The target is the C-terminal sensor domain-containing protein of the DeoR-like transcriptional repressor family from Desulfosarcina ovata, possibly just one domain of it. Its site combines strands rich in leucine and isoleucine, a hydrophobic helix face and more polar loops.

Target sequence: MADASTTVLALIDILQAKTDLTIITNSVKLLNDYARAGFTLIGTGGGLRAHSFAFVGALACRTLEAYNVDLALISCKGLDRERGVMESNEPEALVKQVMVRQAKTRILLADHTKFDQIVFMRTLDYANLDYVITDREPKRAWVDFFKKEGVQLIY

The starting minibinder, 63 residues long: MRRRFSERERRMLKRIMERFKGESPEFILFAGGGYIYEFLDDDFTDEVVEEFLEIFEEFLKEQ

The two are predicted to dock like this:
Amino acid sequence: MADASTTVLALIDILQAKTDLTIITNSVKLLNDYARAGFTLIGTGGGLRAHSFAFVGALACRTLEAYNVDLALISCKGLDRERGVMESNEPEALVKQVMVRQAKTRILLADHTKFDQIVFMRTLDYANLDYVITDREPKRAWVDFFKKEGVQLIY
Amino acid sequence: MRRRFSERERRMLKRIMERFKGESPEFILFAGGGYIYEFLDDDFTDEVVEEFLEIFEEFLKEQ
Repeated sequence: MADASTTVLALIDILQAKTDLTIITNSVKLLNDYARAGFTLIGTGGGLRAHSFAFVGALACRTLEAYNVDLALISCKGLDRERGVMESNEPEALVKQVMVRQAKTRILLADHTKFDQIVFMRTLDYANLDYVITDREPKRAWVDFFKKEGVQLIY
Repeated sequence: MRRRFSERERRMLKRIMERFKGESPEFILFAGGGYIYEFLDDDFTDEVVEEFLEIFEEFLKEQ
């Protein structure tokens, strides 16, 4: 059995052998899990939002705006075909809008429970996404919708 | 017993990796890692990381 630090070192060795990697995140959990990785890890700073265990606010957004990245991975609280991708609060929505704006490729990670859920604030339109990754095959209406919108669905 | 990905989870990781096979290895690794972080109920354990890296190495060999 290997401890967590041994596993992290194995991941670091693989990444260092391939190329330079920079991960920019507002997630405290991700910062904690990769704190000793060999790749460059940038935290956004900002106000800590305890419910999401993540940094939000103007400083978090300004940090993200300083970088152009290849890939953004974002989550959501709800999806609706007419209302778009939604969040339960404005601070998280604003951070995610910046992440998507600064990235070449934009991927939404949403499990089946997020589909057809209307929550507080629209974060993004589907035109701002390239891919949606989910854990189960969505209803046919959603599959047809993503195809029509030019969003690739992975399940 | 060691924790293992289900066959569905292994299939999903391979599909993600295949979908992005034209991208850099770090891009592919980050996409796969994002799937694990978002969809696994458990924390990011040694067993999970070890199996993820095995799948990733297999994928790279197939390139």

All structures and binding changes here come from computer predictions, not lab measurements. Each candidate adds mutations to the template, the best design so far.

## Candidate 1

Would the binder bind better or worse after E26M+F44L+D46N?

Result: Far worse, by prediction. In the template, binder E26 hydrogen-bonds to target T19, loop residue F44 rests on target Y34, and D46 grazes target A4. The candidate has no reliable placement, and no single mutation can be blamed.

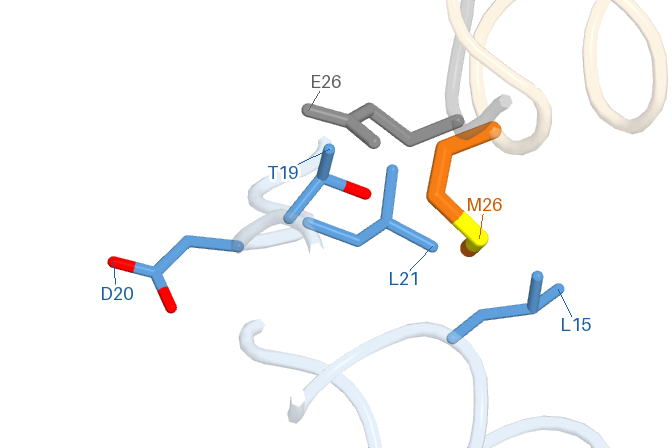
E26M, with the old side chain gray, the new one orange and target L15, T19, D20 and L21 blue. In every panel, a dashed line is a polar contact in that particular model; the text follows the consensus of the predictions, so the two can differ.

## Candidate 2

Does E50R enhance binding to the target?

Result: No, predicted binding is about the same. This helix 3 position loses a glancing contact with target T7, while binder R15 gains packing against target Y155.

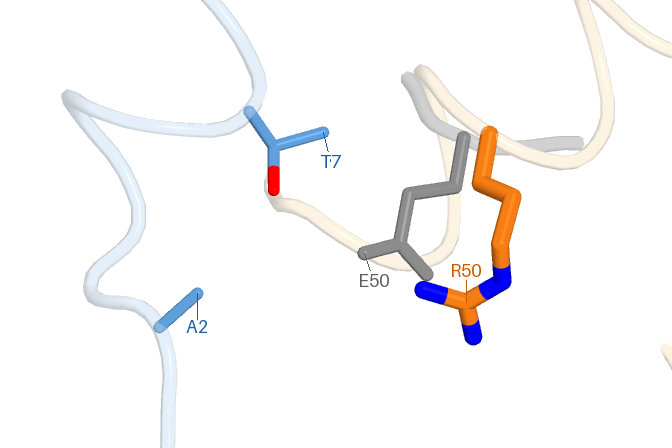
E50R beside target A2 and T7.

## Candidate 3

Is E47K worth making?

Result: Not for binding; no change is expected. Neither side chain steadily touches the target from helix 3, which may explain why the charge reversal is tolerated.

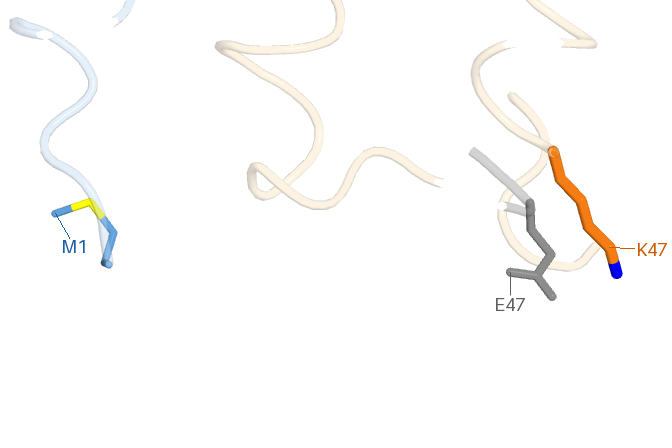
E47K with target M1.

## Candidate 4

Does F20M+E26Q hold onto the target as well as the template?

Result: No, it is predicted to hold far less well. Binder F20, in helix 1, lies against target I107, Y131 and I154. Flexible methionine may replace that ring poorly, though E26 loses its charge too.

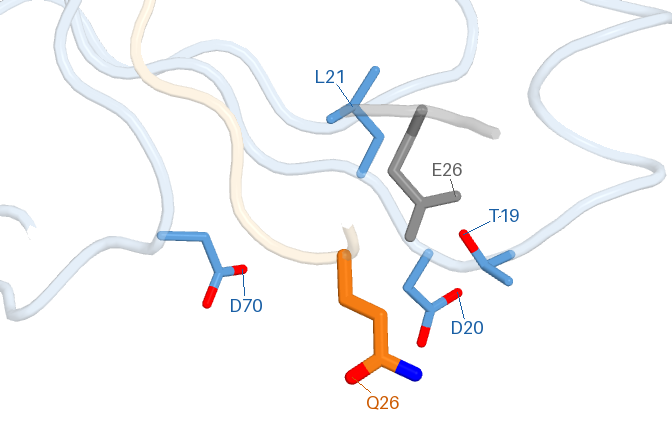
E26Q overlaid on the template's pose, near target T19, D20, L21 and D70.

## Candidate 5

Would binding be better or worse after E26P+Y35M+D46E?

Result: Much worse, the model suggests. Proline cannot keep binder E26's hydrogen bond to target T19. Binder Y35 and D46 only brush the target, but their mutations may also contribute.

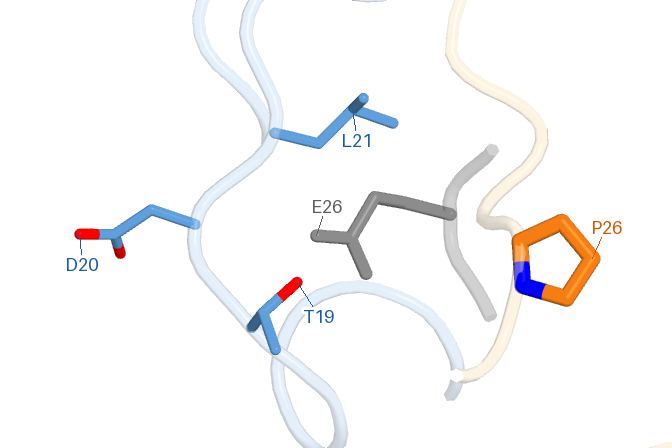
E26P overlaid on the template's pose, near target T19, D20 and L21.

## Candidate 6

Does F20Y+E38D strengthen binding?

Result: No, predicted binding drops sharply. Tyrosine brings a hydroxyl to binder F20's hydrophobic patch, while aspartate shortens the side chain that reaches target L109. Either could be costly.

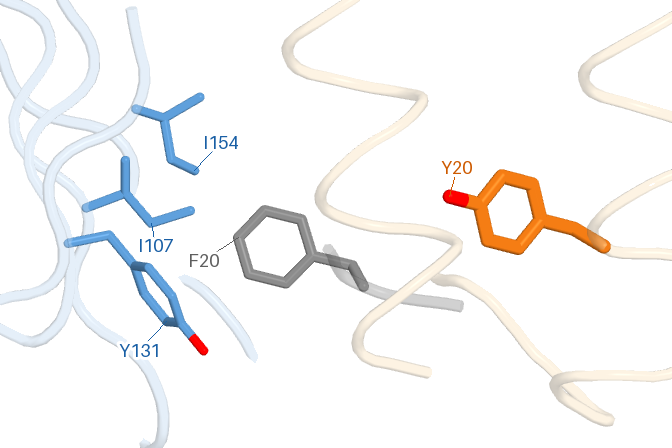
F20Y overlaid on the template's pose, with target I107, Y131 and I154.

## Candidate 7

How about F27L: is it worth it?

Result: Probably not; binding is predicted to fall. Binder F27, in helix 2, spans target D70, L71 and T105. Leucine may cover too little of that surface, though no dependable pose shows this.

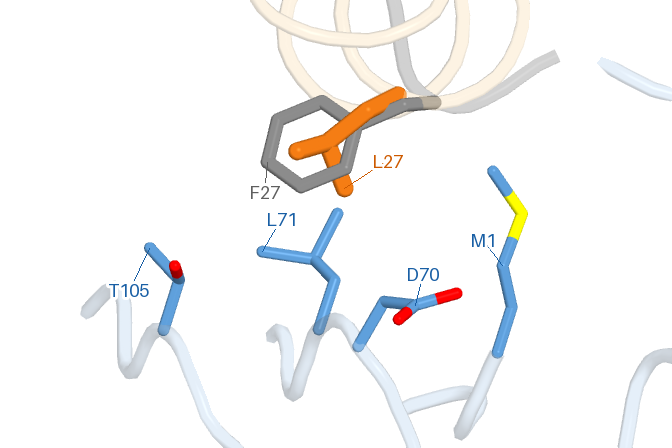
F27L with target D70, L71 and T105.

## Candidate 8

Does the binder keep its grip with F39W?

Result: No, its modelled grip weakens. Binder F39, in helix 2, sits among target L109, A110, D111, I133, T134 and D135, where strands give way to loops. Tryptophan is plausibly too bulky here.

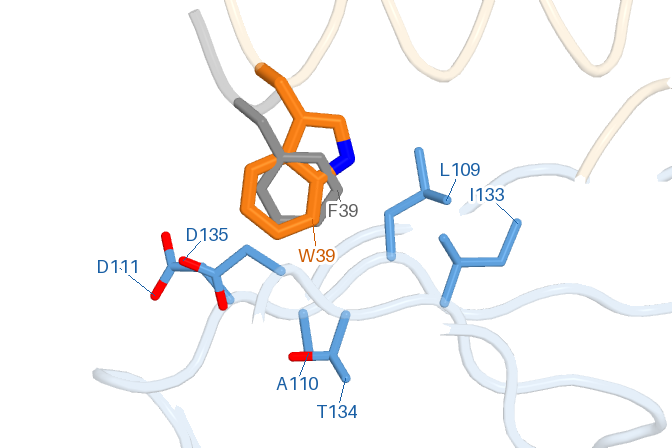
F39W amid target L109 to D111 and I133 to D135.

## Candidate 9

Would F20R+F39Y bind better or worse?

Result: Far worse, as computed. Both binder phenylalanines contact hydrophobic strand residues, where an added charge or hydroxyl may be hard to bury. Their effects cannot be separated.

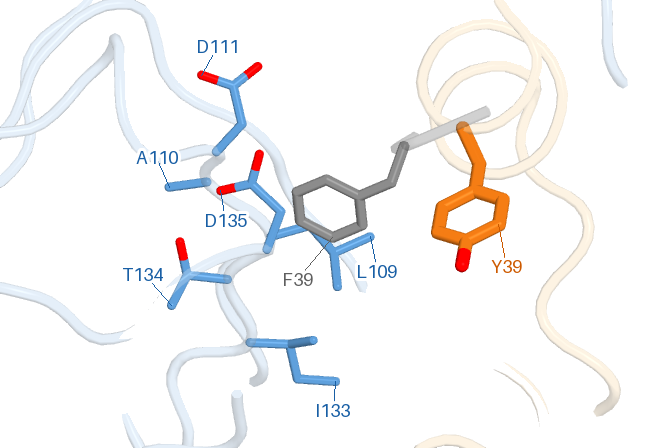
F39Y overlaid on the template's pose, amid target L109 to D111 and I133 to D135.

## Candidate 10

Does M12D+E26H+L29W improve binding?

Result: No, a large loss is predicted. Binder M12 lies on target I154 and Y155, and binder L29 on target L15. Charge at the first spot, bulk at the second or the replacement of E26 could each be responsible.

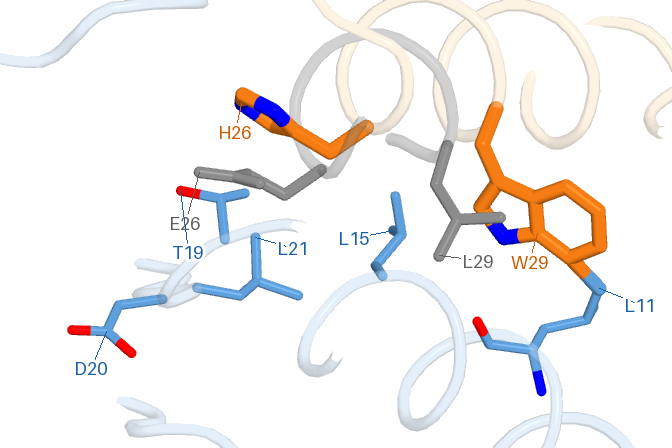
E26H and L29W with target L11, L15, T19 and L21.

## Candidate 11

Is E57D worthwhile?

Result: Not for binding, which is expected to stay similar. This helix 3 residue keeps its charge and makes no lasting target contact before or after.

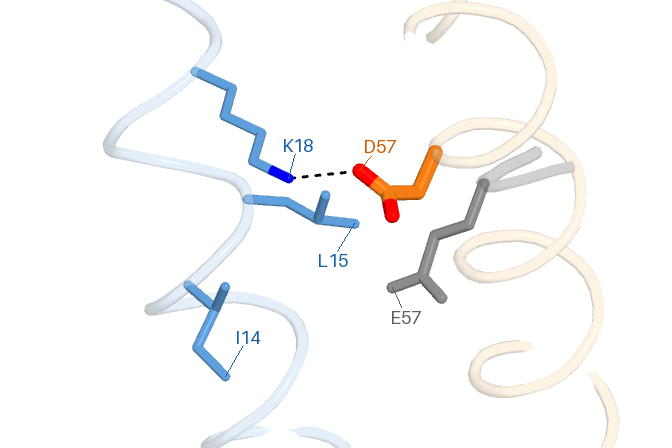
E57D with target I14, L15 and K18.

## Candidate 12

Does F30L hold on as well as before?

Result: Yes, and even better, by prediction. From helix 2, binder F30 contacts target I23, L71 and L73. Leucine keeps I23 and L71 and trades L73 for L21, so its branched shape may suit this aliphatic patch better. F30L joins the template.

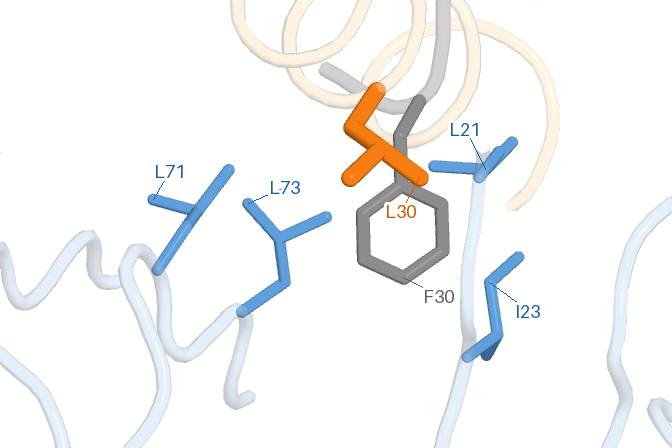
F30L with target L21, I23, L71 and L73.

## Candidate 13

Would the binder bind better or worse after F20N+E50R?

Result: Far worse in the model. E50R alone is neutral on the earlier template, which points to F20N. Small, polar asparagine probably cannot replace the ring against target I107, Y131 and I154.

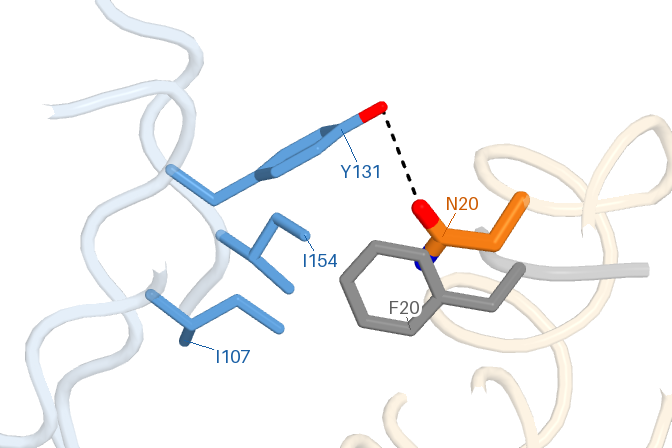
F20N with target I107, Y131 and I154.

## Candidate 14

Does A31V+F39V enhance binding?

Result: Yes, predicted binding improves. Binder A31 only skims target L71, whereas V31 settles against L71 and I107. Binder V39 keeps most of the ring's partners, exchanging target A110 for D135.

Elsewhere, binder Y35 now packs against target I133, binder L30 loses target L21 and I23, and binder Y37 loses a hydrogen bond to the target backbone. Redistributing bulk may seat helix 2 better, but neither mutation can take sole credit. Both join the template.

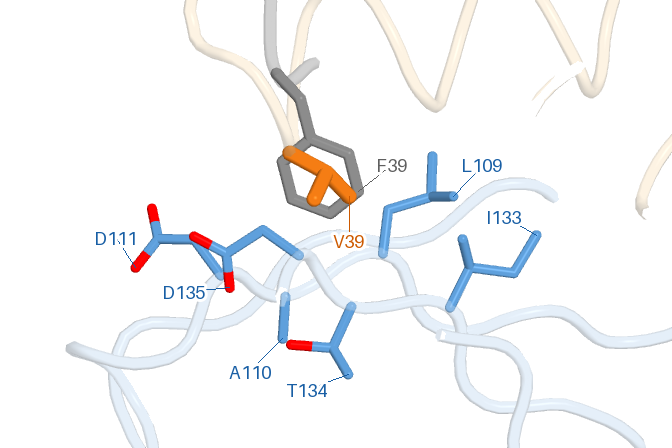
F39V amid target L109 to D111 and I133 to D135.

## Candidate 15

Is R8K+M12L+E26D worth a try?

Result: Probably not; binding is predicted to fall steeply. In this template, binder R8 lightly touches the loop around target R136, M12 meets target I154 and Y155, and E26 meets target L15 and T19. All the mutations are conservative, and these contacts do not explain so large a loss.

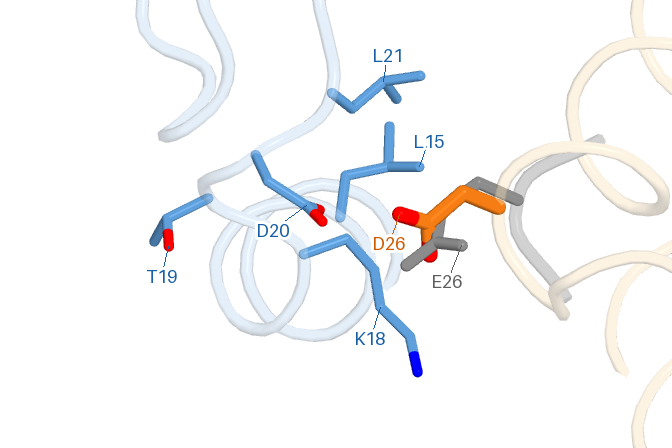
E26D with target L15, K18, T19, D20 and L21.

## Candidate 16

Does I16T+L29P hold the target as firmly as the template?

Result: No, its predicted hold is far weaker. Binder I16 and L29 make hydrophobic contacts with target I133 and L15, respectively. Threonine is smaller and more polar, and proline may disrupt helix 2.

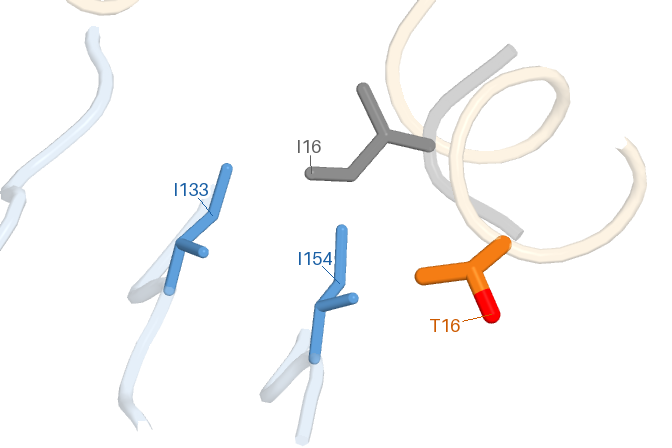
I16T overlaid on the template's pose, with target I133 and I154.

## Candidate 17

Would the binder bind better or worse after M12V+G33E+Y35F?

Result: Better, according to the prediction. Binder G33 has no steady partner, but E33 hydrogen-bonds to the backbone of target V8 and lies against V8 and L11. Glutamate also favors helices more than glycine does. Binder V12 keeps target Y155 but loses I154, F35 stays on target I133, and V39 picks up target A110. E33 is a plausible source of the gain, though it is not tested alone. All three mutations are kept.

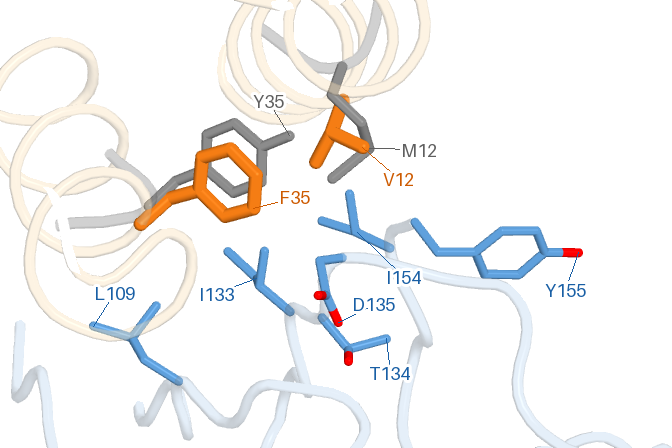
M12V and Y35F with target L109, I133, I154 and Y155.

## What this target wants

Candidate 17 is the overall best. It carries M12V+F30L+A31V+G33E+Y35F+F39V, has a confidently modelled interface and is predicted to bind far better than the start.

Final sequence: MRRRFSERERRVLKRIMERFKGESPEFILLVGEGFIYEVLDDDFTDEVVEEFLEIFEEFLKEQ

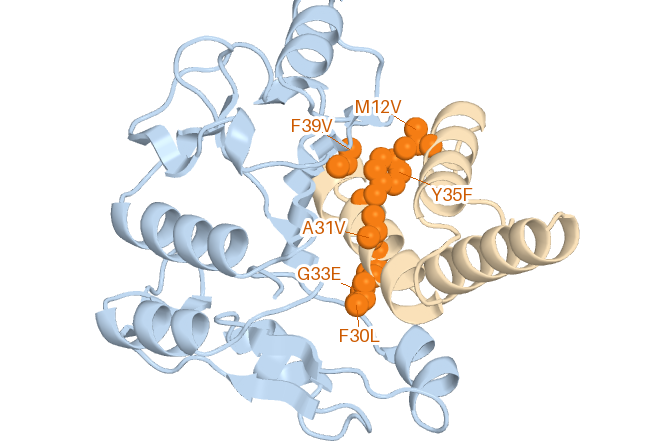
The final complex, with the target pale blue, the binder pale orange and mutated side chains as orange spheres.

The predictions favor hydrophobic cover for the target's strands: binder F20 on target I107, Y131 and I154, binder F27 and V31 on target L71, and binder I16 and F35 on target I133. Phenylalanine is preferred at 20 and 27, while leucine does better at 30, as does valine at 39 when paired with V31.

Around that core, the favored design makes hydrogen bonds from binder E33 and R15 to the backbones of target V8 and Y155, and from binder R19 to target Q152. Binder V49, F52 and L53 cover target A10, L11 and I14, whereas the mutations tried at binder 47, 50 and 57 appear to matter little.

The predictions argue against polar residues at binder 20, larger rings at 39 and, less certainly, proline in helix 2. Keeping binder E26 is prudent too: every candidate that replaces it fares far worse, although none changes it alone.